# Mutating a minibinder against D,D-heptose 1,7-bisphosphate phosphatase

The starting design is a 63-residue minibinder whose two helices, joined by a loop, lie against D,D-heptose 1,7-bisphosphate phosphatase from Bacillales. All structures and effects on binding described here are computed predictions, plausible but unmeasured.

Target sequence: MNVAFFDRDGTIIEDYEDHEWARVKKPVFMDGAIETLDHIQKQGYTVIIITNQYLINEGYISYEQYETINSSMLHVLKEHNISIQEVFYCPHRRDEGCRCIKPNVGMIEQALMNYPEIRLDHSFIVGDSKVDVDLATKLGIRGYGIRVTNEQPNVTLIDTISDLQFVINKNDK

Starting design: MSKRERKIAFVRERMRRLIASYERALAGESDDDGEGSPEELREAFEVRMGILSRVLAKFLAQQ

Backbone model:
């Protein structure tokens, strides 16, 4: 199993300021996100979402509000024949010292517990925040940063999510 | 083989492959995993082995 690990907010769906999230009622897809996810699946990747959701334990939204957005996003993706294997999230506050908040590896560990057939060395991470590319570097796997880089050789700076359609052409073996 | 035994086998095989890949990268024999200083290669190897070791321990404890 070769995995494309996707960030959610600012990568697949639009991001907002922390205090604005309580008023968000439905996901708004980033331009080109659905087409790109379709391309990634056609290249033989399984898509897993890994998302920091400190909004929950910092009190900006409830778990139910998070789940409403997440379920609506997955419903729309399913209508476009996009299969998300699983969504892993971290609800912990940024100052809580948890092991799962990116760039910590806890959500990757959870994925490997559920899917031990994952080949990390044939997998990649994409996101729009420094924590996403830092996680890729920590694991020693390819990272794609949407308008973000950590200047490490394993990280490719891209301009939009759609750029993945030109750089991800085949499952690595 | 049971589902548990298959999970253990997958993790052990991944650990073997990770060790072999790391050894090739240190020897300069691999284009795939040869990027980075020896220290950077070691740090990534230690992180990935740590993950696999914790996953393996969890599956072994499920009896």
């Amino acid at each position: 199993m070769n995995v494309a690990f996707f960030d959610r907010d600012g990568t697949i769906i639009e991001d907002y300021e922390d205090h604005e999230w309580a008023r968000v009622k439905k996901p708004v897809f980033m331009d080109g996100a659905i087409e790109t996810l379709d391309h990634i699946q056609k290249q033989g990747y399984t898509v897993i979402i890994i998302t920091n959701q400190y909004l929950i334990n910092e009190g900006y939204i409830s778990y139910e509000q998070y789940e409403t957005i997440n379920s609506s996003m997955l419903h729309v993706l399913k209508e476009h024949n996009i299969s998300i294997q699983e969504v892993f999230y971290c609800p912990h506050r940024r100052d809580e010292g948890c092991r799962c908040i990116k760039p910590n590896v806890g959500m990757i560990e959870q994925a490997l517990m559920n899917y031990p057939e994952i080949r990390l060395d044939h997998s990649f991470i994409v996101g729009d925040s420094k924590v996403d590319v830092d996680l890729a570097t920590k694991l020693g796997i390819r990272g794609y940063g949407i308008r973000v880089t950590n200047e490490q050789p394993n990280v490719t700076l891209i301009d939009t999510i759609s750029d993945l359609q030109f750089v991800i052409n085949k499952n690595d073996k | 083989m049971s589902k548990r035994e298959r999970k253990i086998a997958f993790v052990r095989e991944r650990m073997r492959r990770l060790i072999a890949s790391y050894e090739r990268a240190l020897a300069g024999e691999s284009d795939d995993d040869g990027e980075g200083s020896p220290e950077e290669l070691r740090e990534a190897f230690e992180v990935r082995m740590g993950i696999l070791s914790r996953v393996l321990a969890k599956f072994l404890a499920q009896q």

The binder's second helix lays Ile51, Val55 and Phe59 along a largely hydrophobic target surface formed by Val105, Leu112, Met113 and Pro116. Beside them, binder Arg54 forms a salt bridge with target Glu109, while binder Val47 and Arg48 meet target Lys138 and Leu139. From the first helix, Lys7, Phe10 and Arg14 reach the target loop spanning Pro116 to Arg119. Throughout, residues numbered above 63 belong to the target and the rest to the binder.

## 1. I51N

Ile51, which rests against target Val105 and Glu109, becomes asparagine. The modelled interaction gets much weaker than in the starting design. No reliable pose emerges, probably because a polar amide is a poor substitute for a hydrocarbon side chain against Val105.

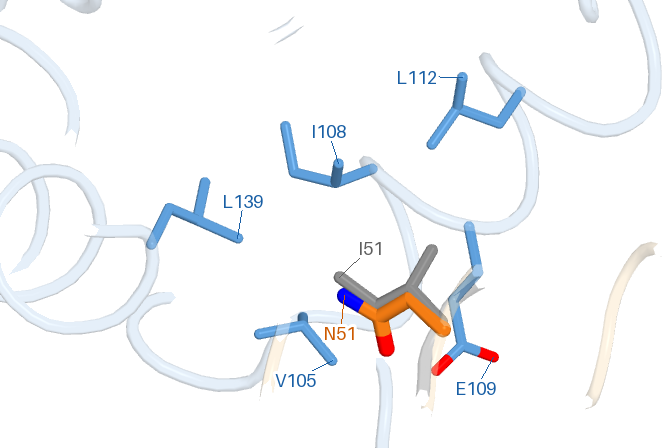
I51N overlaid on the earlier pose near target Val105, Glu109 and Leu112, with the old side chain gray, the new one orange and target residues blue. Each close-up shows one of several predicted models, with close polar atoms joined by dashes; some don't hold up in repeat predictions, and the text doesn't count them.

## 2. E35W, V55W, K58A and F59T

Loop residue Glu35 grazes target Pro153. Val55, Lys58 and Phe59 surround target Met113, with Val55 also touching Leu112 and Phe59 touching Pro116. With all four mutated, the variant is expected to be a much weaker binder. It cannot be placed with confidence. Tryptophan may crowd the space that valine fills, although no mutation is isolated.

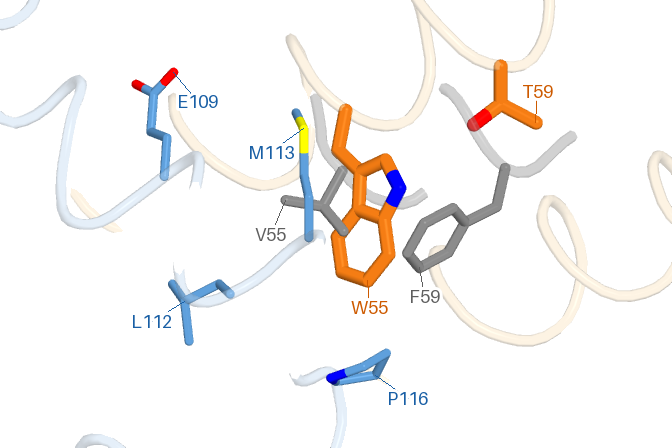
V55W and F59T beside target Leu112, Met113 and Pro116.

## 3. G36L

Leucine replaces Gly36, a loop residue with no lasting target contact. The modelled interaction gets stronger, and G36L is carried forward. Leu36 lies against target Gly140, Pro153 and Asn154, and binder Arg54 gains contact with Arg99. The added side chain probably extends the interface onto a previously little-used surface.

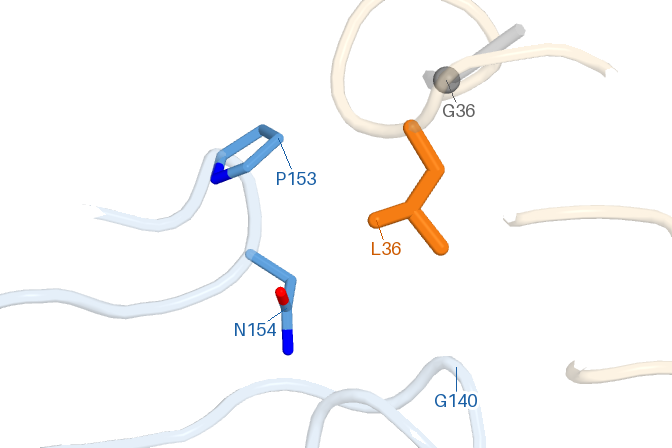
G36L with target Gly140, Pro153 and Asn154.

## 4. D31E, E40W, I51R and R54H

Loop residue Asp31 has no regular partner. In the second helix, Glu40 brushes target Pro153, Ile51 meets Val105 and Glu109, and Arg54 touches Arg99 and pairs with Glu109. These mutations leave the modelled interaction far weaker than in the best design so far. The pose is uncertain. A charge at hydrophobic position 51 is a plausible cause, though the other mutations may contribute.

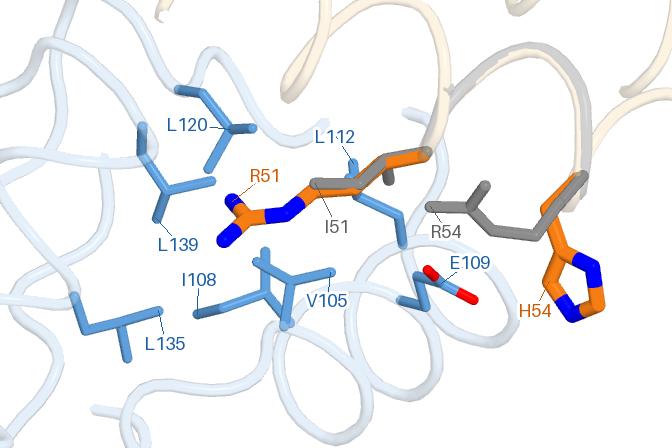
I51R and R54H overlaid on the earlier pose near target Val105, Glu109 and Leu112.

## 5. F10R, R14K, V47I and R48E

Phe10 covers target Pro116 and Glu117, and Arg14 hydrogen-bonds to the Glu117 backbone. Val47 skims Val105, Lys138 and Leu139, while Arg48 leans on Leu139. A much weaker binder is expected when all four change. No dependable pose is available to explain why, although Glu48 might be repelled by nearby target Asp121.

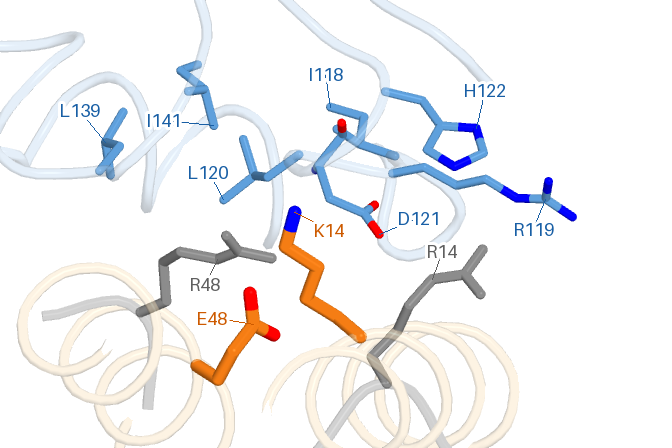
R14K and R48E overlaid on the earlier pose near target Arg119, Asp121 and Leu139.

## 6. R17E

In the first helix, Arg17 sits close to the likewise positive target Arg119. With glutamate there, the modelled interaction gets stronger, and R17E joins G36L in the best design so far. Glu17 forms a salt bridge with Arg119, so the gain likely comes from turning repulsion into attraction.

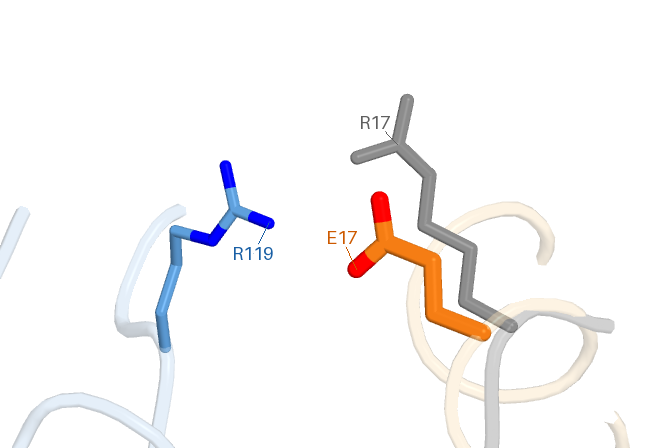
R17E beside target Arg119.

## 7. F10E

Phe10, lying on target Pro116 and Glu117, becomes glutamate. The modelled interaction is about the same, and the variant is set aside. Glu10 touches the same residues, while binder Arg14 loses its hydrogen bonds to the Glu117 and Ile118 backbone. An aromatic ring appears unnecessary here.

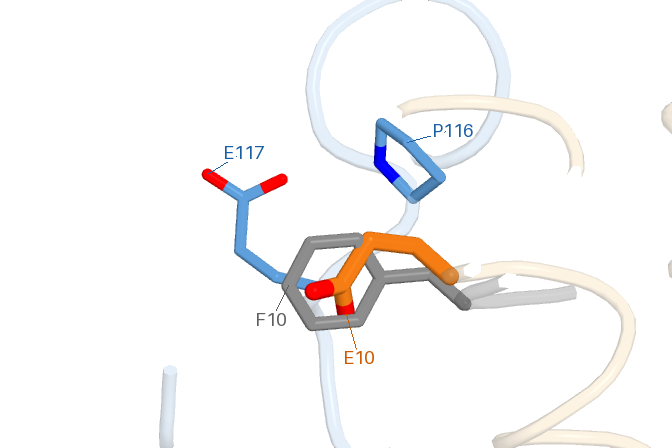
F10E with target Pro116 and Glu117.

## 8. F59L

Near the end of the second helix, leucine replaces Phe59, which contacts target Met113 and Pro116. Predicted binding hardly changes, so phenylalanine stays. Leu59 retains only Met113, and binder Leu36 loses Asn154. Binder Lys7 and Arg48 gain hydrogen bonds to the backbone of Met113 and Leu139, respectively, which may compensate.

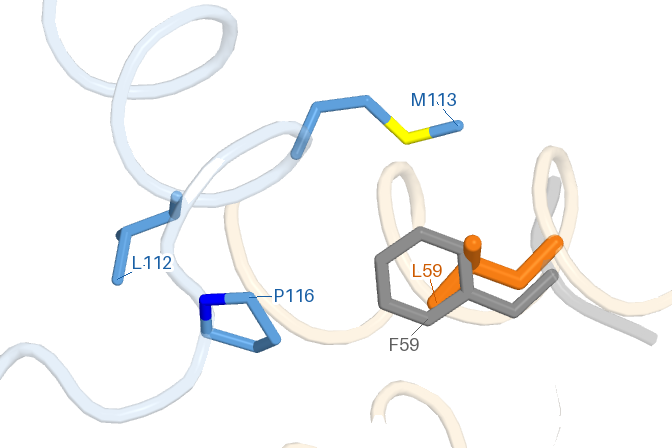
F59L with target Leu112, Met113 and Pro116.

## 9. F10E, G34L, R48L and K58R

Before mutation, Phe10 contacts target Pro116 and Glu117, loop residue Gly34 grazes Pro153 and Asn154, Arg48 meets Leu139, and Lys58 meets Met113. The modelled interaction gets much weaker. The variant has no well-defined pose, so contacts cannot explain the loss. Since F10E alone is tolerated, the other mutations or their combination are probably responsible.

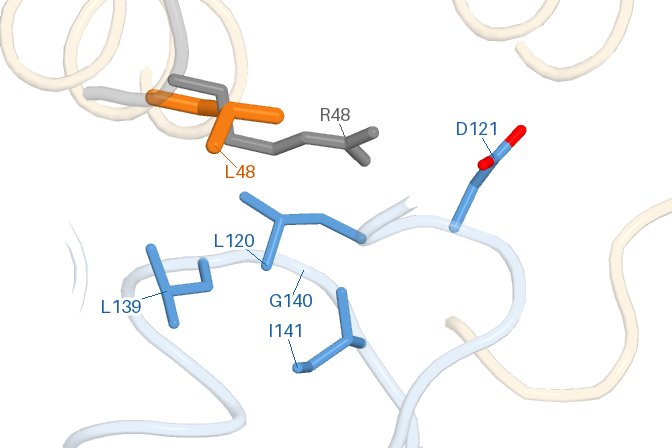
R48L overlaid on the earlier pose near target Leu120, Asp121 and Leu139.

## 10. E17Q, G34Y, R54H and V55K

This variant alters Glu17 and Arg54, which pair with target Arg119 and Glu109, along with Gly34 near Pro153 and Asn154, and Val55 on Leu112 and Met113. It is expected to be a far weaker binder.

Tyr34 lies against Arg142, Pro153 and Asn154 and hydrogen-bonds to the Gly140 backbone. His54 hydrogen-bonds to Glu109, Lys55 does so to the Leu112 backbone, and salt bridges appear elsewhere. However, Gln17 loses Arg119, binder Lys7 leaves Pro116, and Phe59 leaves both Met113 and Pro116. The new contacts apparently fail to offset the lost charge pairs and disturbed hydrophobic packing.

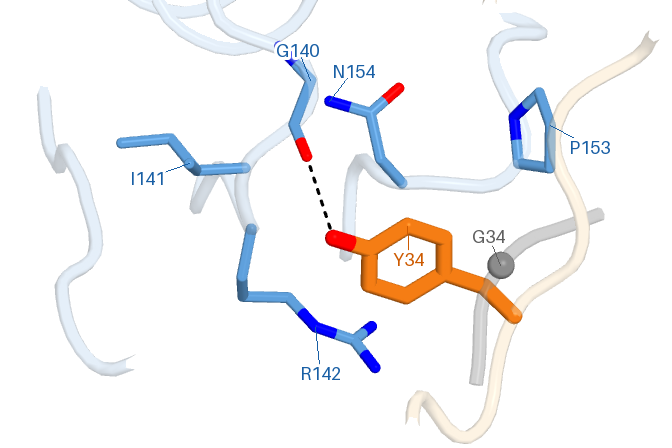
G34Y with target Gly140, Arg142, Pro153 and Asn154.

## 11. R48P

Proline replaces Arg48, which rests on target Leu139. The modelled interaction becomes much weaker, with no trustworthy pose. Proline lacks the backbone amide hydrogen used in helical bonding and probably distorts the second helix.

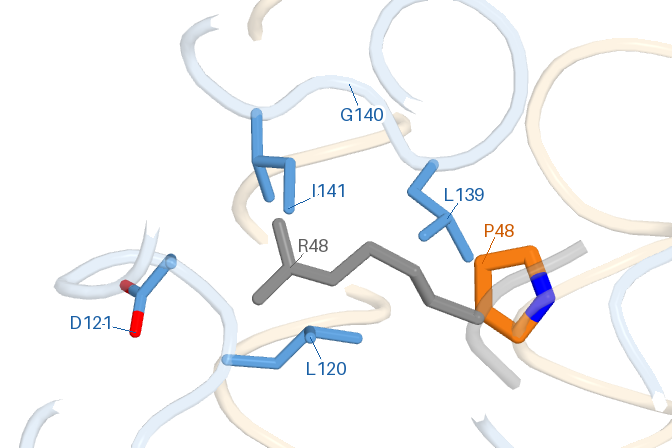
R48P near target Leu120, Asp121 and Leu139.

## 12. R54L

Arg54, salt-bridged to target Glu109 but close to positive Arg99, becomes leucine. An about equally strong binder is expected, and arginine is retained. Leu54 still touches Glu109. Losing the salt bridge may be balanced by relief of the repulsion from Arg99.

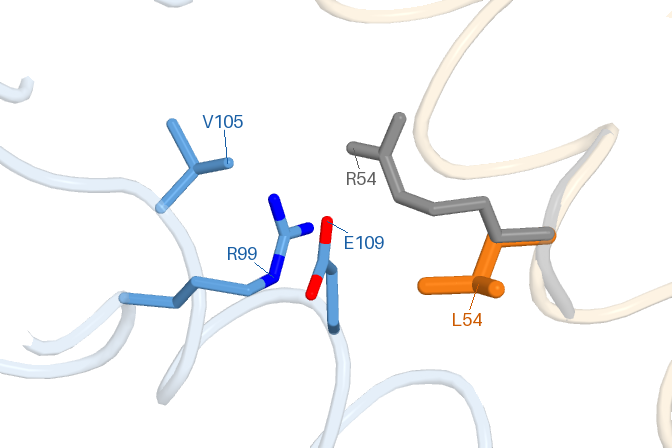
R54L with target Arg99, Val105 and Glu109.

## 13. I51E

Glutamate takes the place of Ile51 against target Val105 and Glu109. The modelled interaction gets far weaker. The binder adopts a different pose, with Glu51 near another acid, target Asp163. The original site probably disfavors a carboxylate beside both hydrophobic Val105 and negative Glu109.

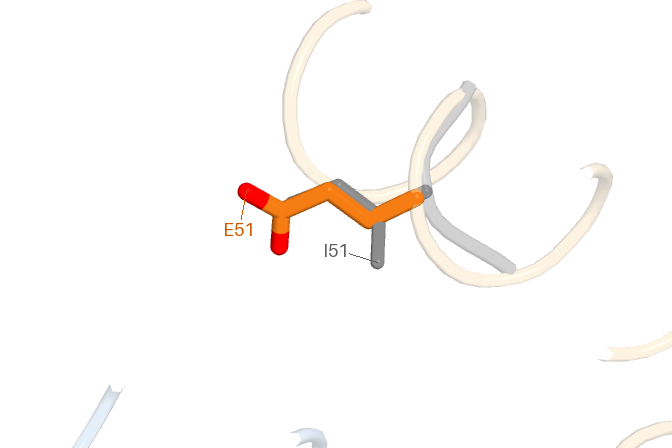
I51E with the old binder overlaid on the new pose and no target residue close enough to be drawn.

## 14. K58R

Lys58, which lies along target Met113, becomes arginine. The modelled interaction holds steady, and the mutation is not kept. Arg58 preserves the contact, presumably because both side chains offer methionine a similar aliphatic stem.

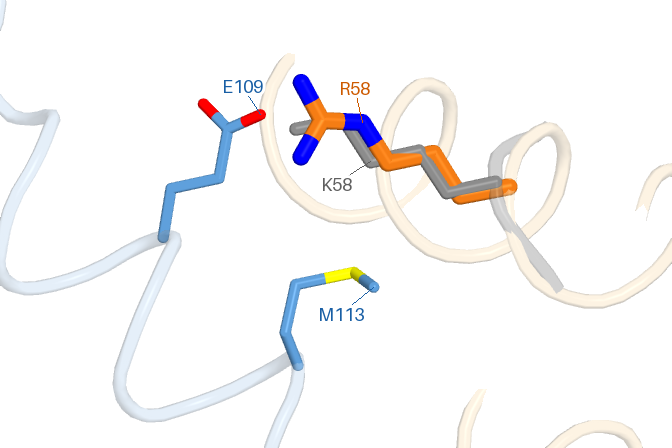
K58R with target Glu109 and Met113.

## 15. F10K

Lysine replaces Phe10 over target Pro116 and Glu117. Expected binding is essentially unchanged, so the best design so far stands. Lys10 keeps both contacts, binder Arg48 gains a hydrogen bond to the Leu139 backbone, and Leu36 loses Asn154. Tolerance of either charge suggests that position 10 touches the target through its stem, leaving its tip in solvent.

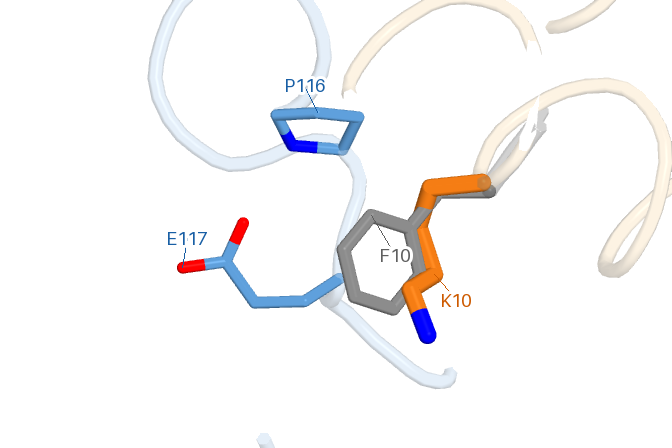
F10K with target Pro116 and Glu117.

## 16. F59Y

This mutation adds a hydroxyl to Phe59, which sits on target Met113 and Pro116. The modelled interaction stays about level, and tyrosine is not adopted. Tyr59 preserves the packing and hydrogen-bonds to the backbone of Leu112 and Met113, while binder Lys58 pairs with Glu109. These polar contacts may only repay the cost of displacing water.

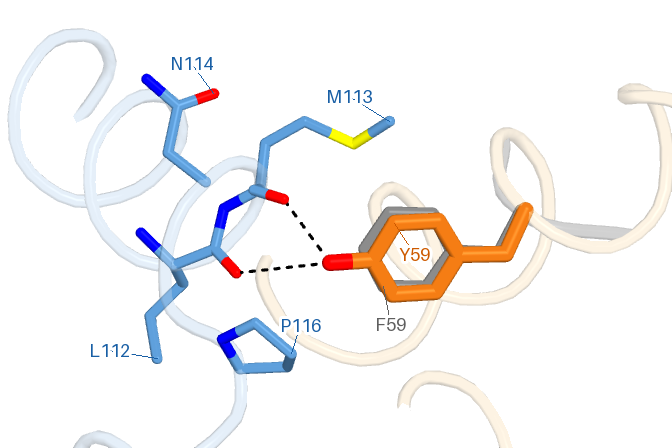
F59Y with target Leu112, Met113, Asn114 and Pro116.

## 17. K7F, F10Y, E43D and R48Y

Lys7 touches target Pro116, and Phe10 touches Pro116 and Glu117. In the second helix, Glu43 brushes Lys138 and Arg48 meets Leu139. Mutating them together is expected to give a much weaker binder.

Phe7 contacts Leu112 and Pro116, Tyr10 shifts to Ile118, Arg119 and Leu120, and Tyr48 meets Leu120 and Leu139. Asp43 has no stable partner, and binder Arg14 trades its contacts with Glu117, Ile118 and Arg119 for Asp121. The aromatic substitutions may push the first helix into a less favorable position.

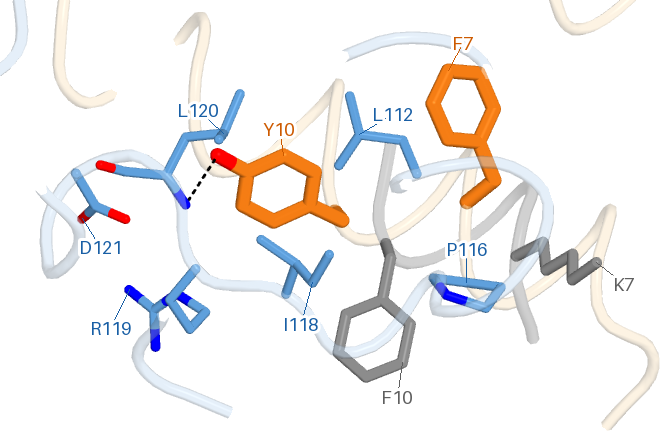
F10Y and K7F near target Leu112, Pro116, Ile118 and Leu120, with the old binder overlaid on the new pose.

## 18. R48V

Valine replaces Arg48 against target Leu139. The modelled interaction is little changed, and arginine remains. Val48 still touches Leu139, suggesting that nonpolar contact can suffice here without a positive charge.

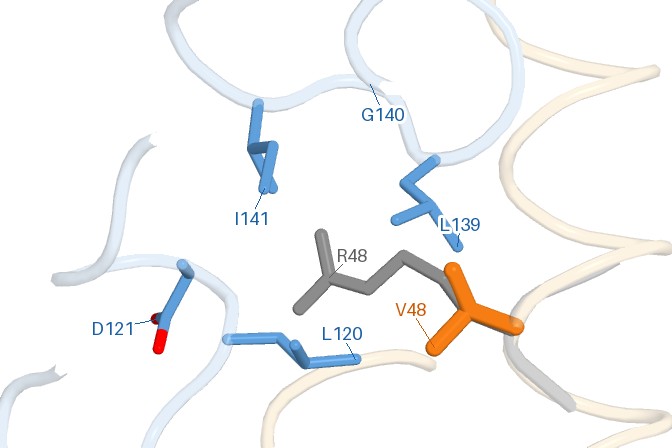
R48V near target Leu120, Asp121 and Leu139.

## 19. F10E, G34L, E35G and Q62M

Phe10 contacts target Pro116 and Glu117, Gly34 skims Pro153 and Asn154, and Glu35 grazes Pro153. Gln62, near the C-terminus, has no consistent contact. With these mutations the modelled interaction gets stronger, and all four are kept.

Leu34 settles against Ile141, Arg142 and Asn154, while contacts at positions 10, 35 and 62 are unchanged. Binder Asp32 and Arg48 gain salt bridges with Arg142 and Asp121, respectively, and Arg14 loses its hydrogen bonds to the target backbone. Better loop packing is a likely reason, perhaps helped by the flexibility of Gly35. No single mutation can be credited, however, and F10E and G34L also occur in variant 9, where predicted binding falls sharply.

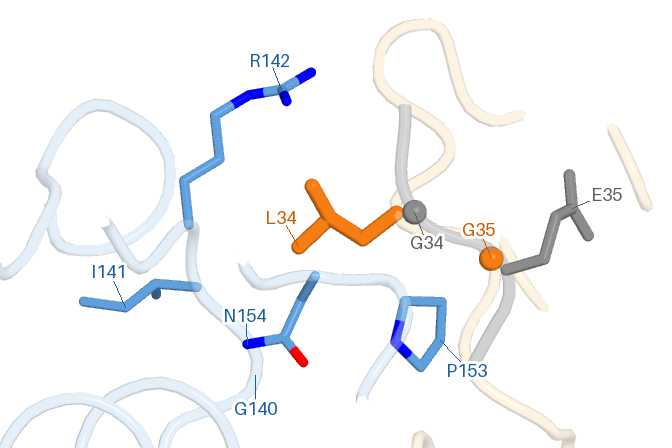
G34L and E35G with target Ile141, Arg142, Pro153 and Asn154.

## The final design and the target's preferences

Variant 19 is the best design overall, carrying F10E, R17E, G34L, E35G, G36L and Q62M. Its interface is confidently predicted, and it is expected to be a much stronger binder than the starting design.

Final design: MSKRERKIAEVRERMRELIASYERALAGESDDDLGLSPEELREAFEVRMGILSRVLAKFLAMQ

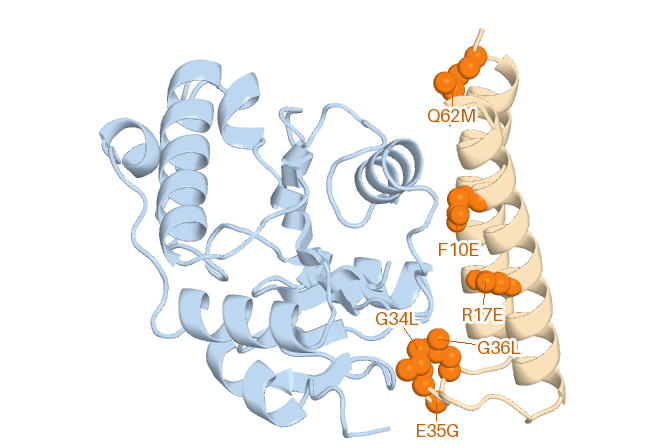
The final complex, with the target pale blue, the binder pale orange and side chains that differ from the start as orange spheres.

The predictions favor an intact second helix with a hydrophobic face: Ile51 against target Val105, a compact Val55 against Leu112 and Met113, and phenylalanine, tyrosine or leucine at position 59. Around this core, they favor an acid at position 17 opposite target Arg119 and leucine at position 36 against Gly140, Pro153 and Asn154. Leucine at position 34 suits the surface around Ile141 and Arg142, at least in the final combination.

The edges appear more permissive. Position 10 accepts phenylalanine, glutamate or lysine, position 48 arginine or valine, position 54 arginine or leucine, and position 58 lysine or arginine.

The predictions disfavor polar or charged residues at position 51 and proline at position 48. Less certainly, because these mutations come in groups, they also disfavor bulk or charge at position 55 and aromatic substitutions made together at positions 7, 10 and 48. Overall, they favor preserving and extending hydrophobic packing over adding hydrogen bonds.